Nanobody variants against a NadR/Ttd14 AAA domain-containing protein

The target was a NadR/Ttd14 AAA domain-containing protein from Acidobacteriota: MKIAFIGTHGVGKTTLCFELAGALKRQGVHVDIVKEVARLSPLPINRQTSLDAQTWILMTQVAEEIRSAARHQVVVCDRSVLDNYAYMVLACGRQKPIERFVAHWMKTYDLLFKVPMAGAASPDGVRDTDEFFMRSIDELVDTLLAEMKVPYEVLSPDGRADWADVVREVVLKRPELAKLF

The starting nanobody had this sequence: QVQLVESGGGLVQAGGSLRLSCAASGFTNSSVIAAWFRRAPGKEREFVAAIILMIGVVYYTDSVKGRFTISRDHAKNTVSLQMNSLRPEDTAVYYCARARLVLEDLDEEGYWYWGQGTRVTVSA

The predicted pose of the binder on its target:
């Protein structure tokens, strides 16, 4: 079973990954976490980023998911390939061959949790450049999910304190895990 | 060939309005950010507004927030700047721009395709 937390940077995906993995380990589940791979890039990922750098990040995510899934009953991913593609699109524009692959690969996730940003978008635009890029990724993830018709679980922006409990409840109701208890 | 063509500049009195338009041709999927910059007499070119073409997320420099609105028309492949409550300080040559690659540095002129500019003069 493969589970991913998707959304823009800085919304708490990594914390949710560790909380879920800990809860599953306490239940005796053999679980692994696929960590965000952008920090491992041998190529520049900021101002000097390239299509090769973004492609490496996306394909490394795919490879890590395959490796983890071969060795564990449950895999918890900090981002999906759709998240990585959203960053690629923002940096390099749309890449149709890669987009077709991403649309296919998104079917390998059994559960997806979209972690929202705090607050609604302002009609007057965003406050600064950091929020501009953060909001742009959030909107791009939403757009790509809709275009590719990817089903996902929505976490309430007002319910941040309850997210870990909501996630755990949804996951533990899965038939695959109900048989383990 | 990549081309950006601005229009809609002119002379207007303070408090008035103008709408700038930018028609784009020759662009591929590599251009995702459209922007307006301006150069006032004796000053360096400065950022005014940006829009992410695919999703419509906008960003404005502080001096134009609430007065200027950037928008896009996918069917016409145009980006517009509606300028309201104009001030003499808004007098500048306005440039349409499209980003080539980098997203985190809106001030980096080397990463933009540029139009030729359209003059806006705001009289007191």
């Amino acid at each position: 079973m493969k589970i991913a937390f998707i959304g823009t940077h800085g919304v708490g995906k990594t914390t949710l990954c560790f909380e879920l993995a800990g809860a599953l380990k306490r239940q005796g589940v053999h679980v692994d976490i696929v960590k965000e791979v952008a920090r491992l890039s041998p190529l520049p990922i900021n101002r000097q980023t390239s299509l090769d750098a973004q492609t490496w990040i996306l394909m490394t995510q795919v490879a890590e998911e395959i490796r983890s899934a071969a060795r564990h009953q449950v895999v918890v991913c900090d981002r999906s390939v759709l998240d990585n593609y959203a960053y690629m699109v923002l940096a390099c524009g749309r890449q149709k061959p890669i987009e077709r692959f991403v649309a296919h690969w998104m079917k390998t996730y059994d559960l997806l949790f979209k972690v929202p940003m705090a607050g609604a978008a302002s009609p007057d635009g965003v406050r600064d450049t950091d929020e501009f890029f953060m909001r742009s990724i959030d909107e791009l993830v939403d757009t790509l999910l809709a275009e590719m018709k990817v089903p996902y679980e929505v976490l309430s922006p007002d319910g941040r304190a309850d997210w870990a409990d909501v996630v755990r409840e949804v996951v533990l109701k899965r038939p695959e895990l109900a048989k383990l208890f | 060939q990549v081309q950006l063509v601005e229009s809609g500049g002119g002379l207007v009195q303070a408090g008035g309005s103008l709408r700038l338009s930018c028609a784009a041709s020759g662009f591929t999927n590599s251009s995702v950010i459209a922007a307006w910059f301006r150069r006032a007499p004796g000053k360096e070119r400065e950022f005014v507004a940006a829009i992410i073409l695919m999703i419509g997320v906008v960003y404005y420099t502080d001096s134009v927030k609430g007065r200027f609105t950037i928008s896009r028309d996918h069917a016409k492949n145009t980006v517009s700047l509606q300028m309201n409550s104009l001030r003499p300080e808004d007098t500048a040559v306005y440039y349409c721009a499209r980003a080539r690659l980098v997203l985190e540095d809106l001030d980096e002129e080397g990463y933009w395709y540029w139009g030729q500019g359209t003059r806006v003069t705001v009289s007191a």

All structures and outcomes here were predicted by a model rather than measured, and real binding may differ.

The first variant carried I55V in the binder's CDR2, with residues numbered sequentially along each chain. The isoleucine lay against S136, E139 and L140 on a target helix. The modelled interaction got stronger, and this became the running best. Valine kept E139 and L140, while the binder's I52 picked up S136 and its A50 reached the target's F132. A smaller side chain may have let the neighbouring residues settle closer.

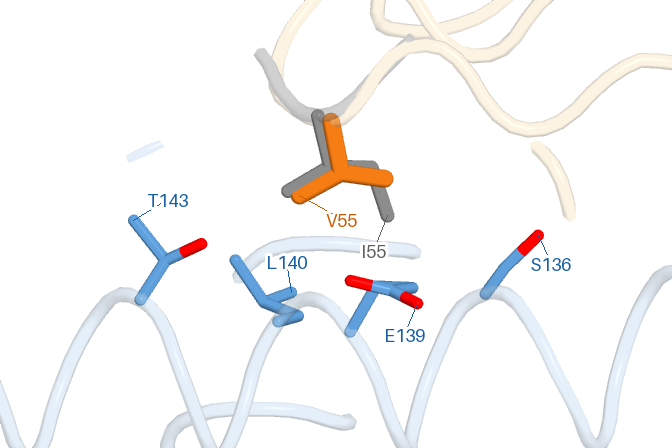
I55V is shown with the old side chain in gray, the new in orange, and target residues S136, E139, L140 and T143 in blue. Dashes in these pictures mark polar contacts in a single prediction; only those that persist from model to model count as bonds in the text.

Next came I33Y+L101I. In CDR1, I33 touched the target's F132; in CDR3, L101 touched the target's L90, F132 and F133 and shared a backbone hydrogen bond with L90. The pair was predicted to be severely damaging and was dropped. The model could not place this binder reliably. Tyrosine may have crowded F132, but the two effects could not be separated.

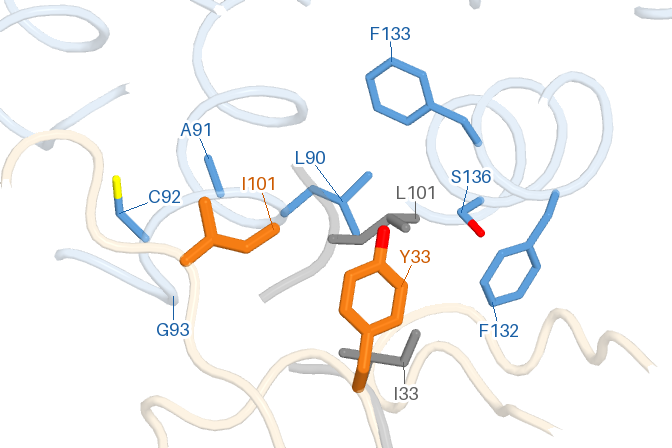
I33Y+L101I is laid onto the earlier design's pose, near target residues L90, F132 and F133.

M54E+Y59V changed two CDR2 residues. M54 rested against the target's V89, R94 and L140, and Y59 spanned its V126, D128, T129 and F132. This variant was predicted to bind worse than the running best. E54 formed a salt bridge with R94 but also sat near the target's E147, where repulsion may have offset the gain. V59 kept only D128 and F132, and the binder's V58 lost its backbone hydrogen bond to V126. Either substitution could have been responsible.

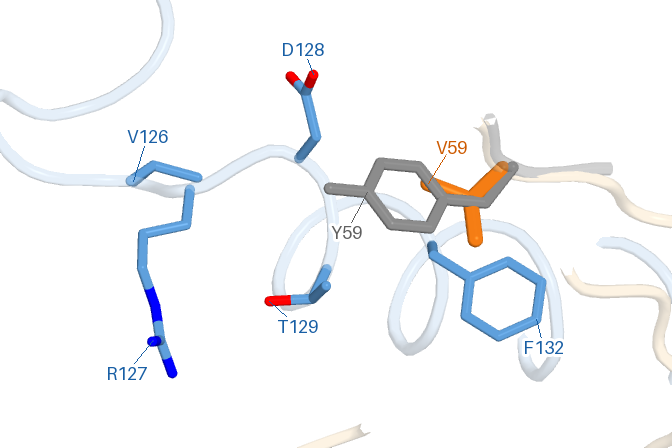
Y59V is shown beside target residues V126 to T129 and F132.

D105F replaced a CDR3 aspartate that only grazed the target's R47. It was predicted to be advantageous and joined I55V in the running best. The new ring lay against the target's T129, F132 and F133, and the binder's V102 gained the target's L90 and F133, although some contacts elsewhere were lost. Covering two target phenylalanines with an aromatic group probably suited this surface better than having a charge nearby.

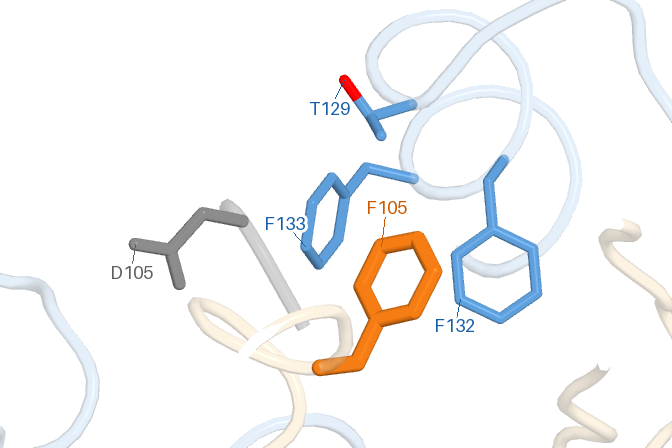
D105F is shown with target residues T129, F132 and F133, the old binder laid onto the new pose.

In Y59N+L103V, the tyrosine covering the target's V126, D128, T129 and F132 was exchanged along with a CDR3 leucine touching its F133. By the model, this variant was far less likely to bind, and it was set aside. N59 hydrogen-bonded to the backbone of V126 but kept only F132 of its packing partners, and V103 made no consistent contact. The new bond apparently could not repay the packing lost across the two positions.

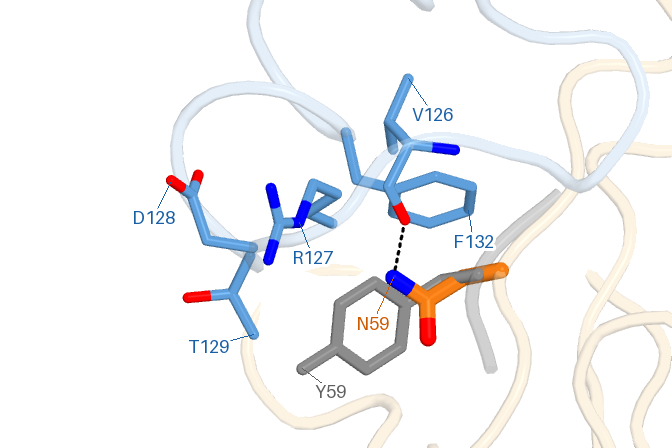
Y59N appears alongside target residues V126 to T129 and F132.

V57H altered a CDR2 valine nestled among the target's F132, R135, S136 and E139. The modelled interaction got much weaker, so valine stayed. No dependable bound arrangement emerged to explain why, though a larger, more polar ring plausibly did not fit so close to the helix.

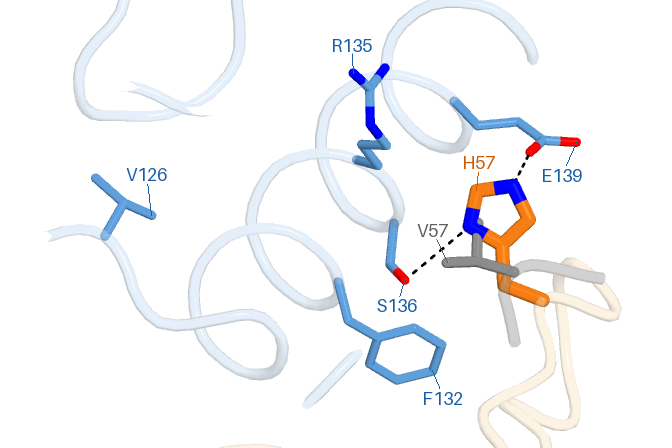
V57H is shown among target residues F132, R135, S136 and E139.

E109D shortened a CDR3 residue whose backbone hydrogen-bonded to the target's R47. The substitution was predicted to be tolerated, with no clear gain, and was not kept. Aspartate made the same bond, which presumably depended little on side-chain length.

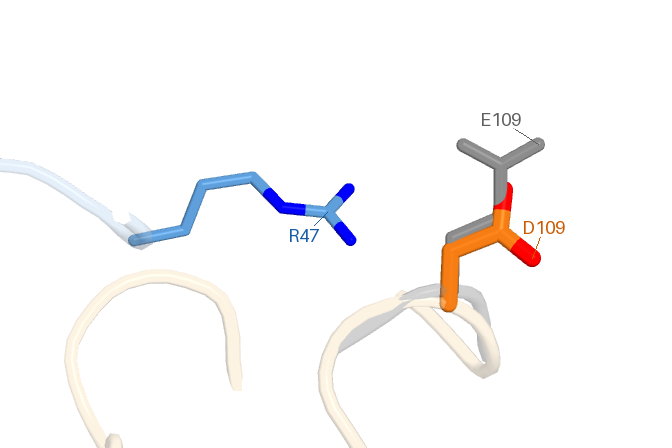
E109D is drawn with target residue R47.

L106K put a charge in place of a CDR3 leucine that leaned on the target's T129. Predicted binding was about the same, and the running best stood. Lysine only brushed T129, while the binder's L101 took over the target's L90 and F133 from the binder's V102. That patch stayed covered, which may be why so little changed.

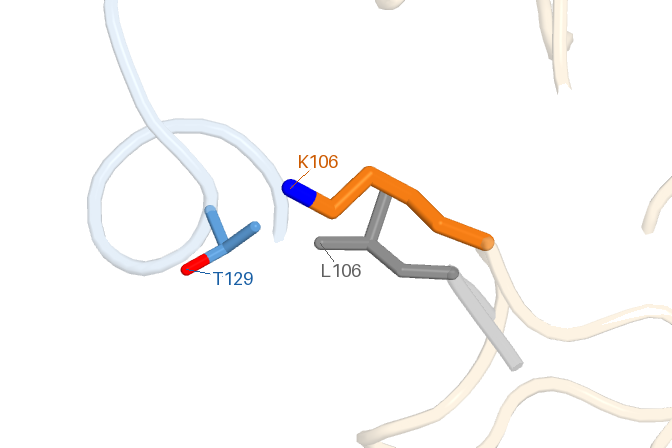
L106K is shown next to target residue T129.

L101N+V102M changed two neighbours in CDR3. In the running best, L101 now lay against the target's N46 and R47, and V102 against its L90 and F133. This variant was predicted to bind better, and both substitutions were carried forward. N101 touched the target's A91, while M102 contacted its L90, F132 and F133 and formed a backbone hydrogen bond with L90. The long, flexible methionine may have filled this hydrophobic patch more fully, though neither substitution was tested alone.

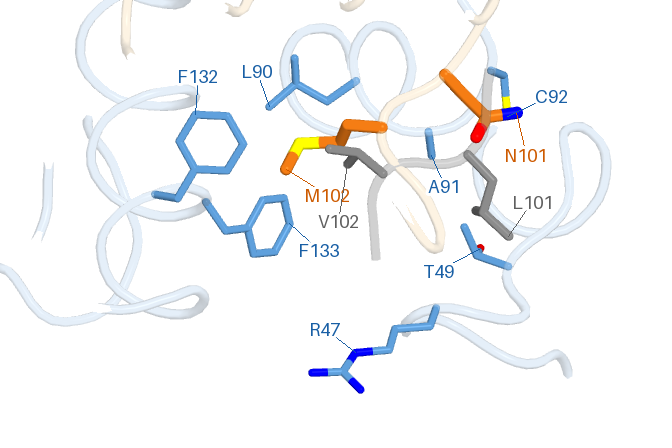
L101N+V102M is shown with target residues including R47, L90, A91, F132 and F133.

I52T+M102L then exchanged that methionine, seated on the target's L90, F132 and F133, and a CDR2 isoleucine that also touched F132. The model made binding much less likely, and neither was retained. Both new residues kept the same partners, so the contacts did not readily explain so large a drop, although the binder's K65 lost its hydrogen bond to the target's R127 backbone. Threonine's polarity or leucine's branched shape might have fitted poorly around F132.

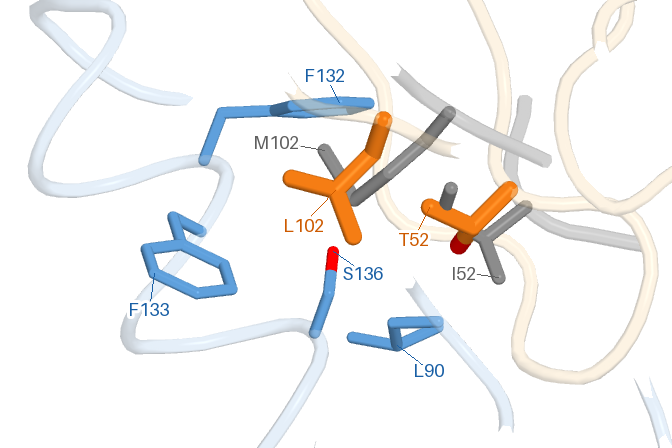
I52T+M102L appears with target residues L90, F132, F133 and S136.

Y59A, on its own, removed the ring that stretched across the target's V126, D128, T129 and F132. It was predicted to be damaging, and tyrosine remained. Alanine reached only F132. With no second substitution involved, this suggested that the ring's contact with the target's loop around V126 and D128 was worth having.

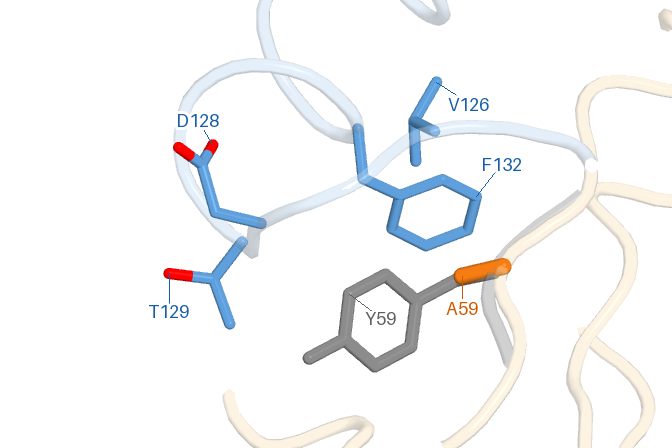
Y59A is drawn against target residues V126, D128, T129 and F132.

A50N+Y59K replaced the same tyrosine, with the same partners, together with a CDR2 alanine that scarcely reached the target's F132. The variant was predicted to bind far worse than the running best. Its placement was too uncertain to read contacts from. Bringing an amide and a charge toward the hydrophobic F132 may have been costly.

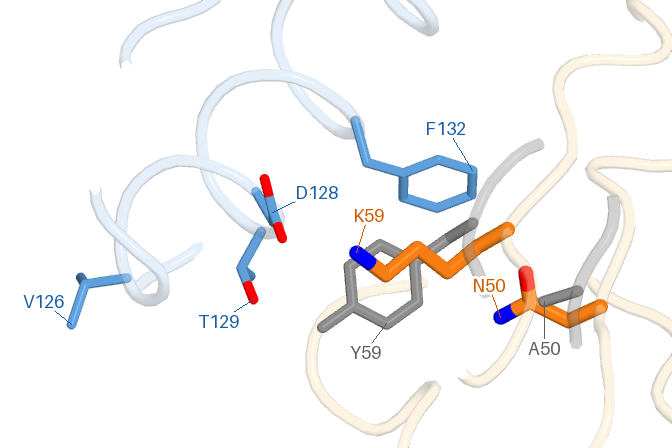
A50N+Y59K is shown near target residues V126, D128, T129 and F132.

With V57Y+Y59R, the valine against the target helix from F132 to E139 changed along with the tyrosine linking F132 to the adjoining target loop. The modelled interaction became far weaker, and the pair was discarded. No trustworthy complex was obtained. Tyrosine, like histidine, may have been too bulky at binder position 57, but losing Y59 could also have contributed.

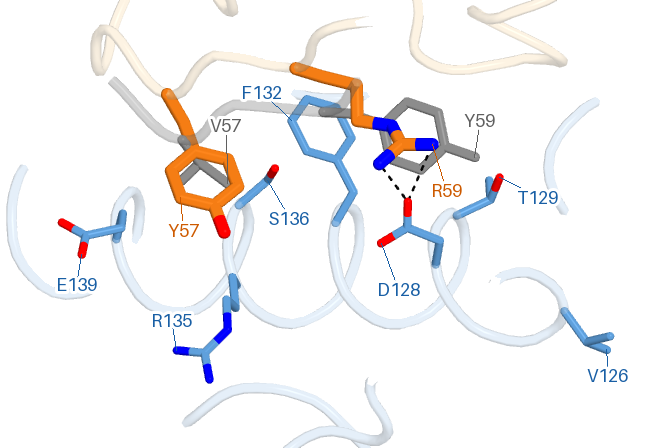
V57Y+Y59R appears with target residues including V126, D128, F132, R135 and E139.

I52R+Y59F swapped an isoleucine on the target's F132 for arginine and took the hydroxyl off the tyrosine covering the target's V126, D128, T129 and F132. This combination was predicted to be highly damaging and was not adopted. The model found no convincing way to dock it. A long, charged side chain beside F132 seemed the likelier cause, although a role for the hydroxyl could not be excluded.

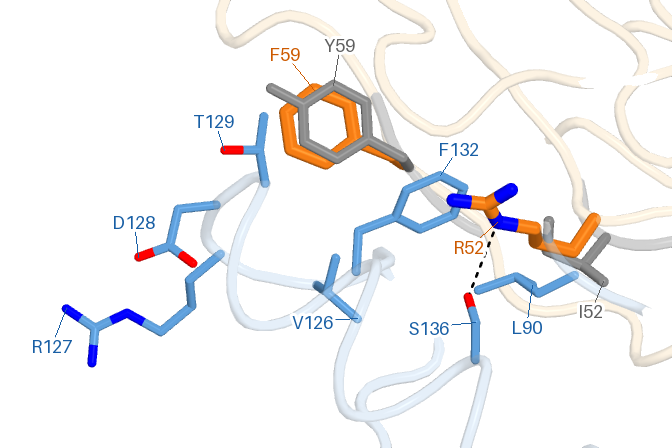
I52R+Y59F is shown with target residues including L90, V126, D128 and F132.

L103S replaced a CDR3 leucine that by now rested on the target's R47. By the model, binding was about as likely as before, and the running best was unchanged. Serine had no lasting contact with the target, so the leucine's contact probably contributed little in this design.

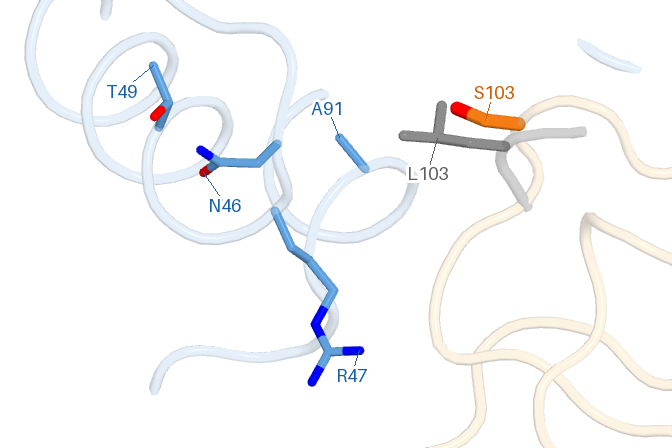
L103S is drawn with target residues N46, R47, T49 and A91.

The best design overall was I55V+L101N+V102M+D105F, predicted to bind far better than the start, with a confidently modelled interface. Its sequence was: QVQLVESGGGLVQAGGSLRLSCAASGFTNSSVIAAWFRRAPGKEREFVAAIILMVGVVYYTDSVKGRFTISRDHAKNTVSLQMNSLRPEDTAVYYCARARNMLEFLDEEGYWYWGQGTRVTVSA

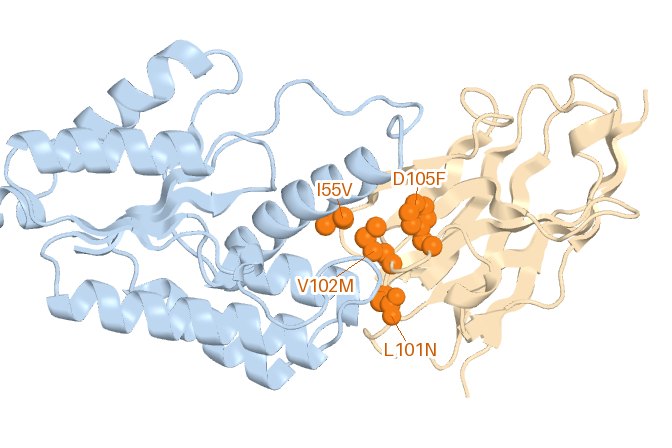
The whole final complex is shown with the target in pale blue, the binder in pale orange, and side chains that differ from the start as orange spheres.

So what did this target want from a binder? The predictions favored hydrophobic cover for its F132 and the nearby L90 and F133. The binder's I33, I52, V57, Y59, M102 and F105 all converged on F132. In CDR3, the model preferred an aromatic ring to an acid at 105, and favored methionine at 102 together with asparagine at 101. In CDR2, it favored compact valines at 55 and 57 against the target helix, and tyrosine at 59 reaching the target's loop. The best design also kept M54 against the target's L140, and hydrogen bonds from V58, K65 and M102 to the target's backbone.

Binder positions 103, 106 and 109 each tolerated a polar or charged replacement. The predictions argued against a bulky ring at 57 or a small side chain at 59. Less certainly, because these came only in pairs, they also argued against tyrosine at 33, an acid at 54, and polar or charged residues at 50 and 52, close to the target's F132.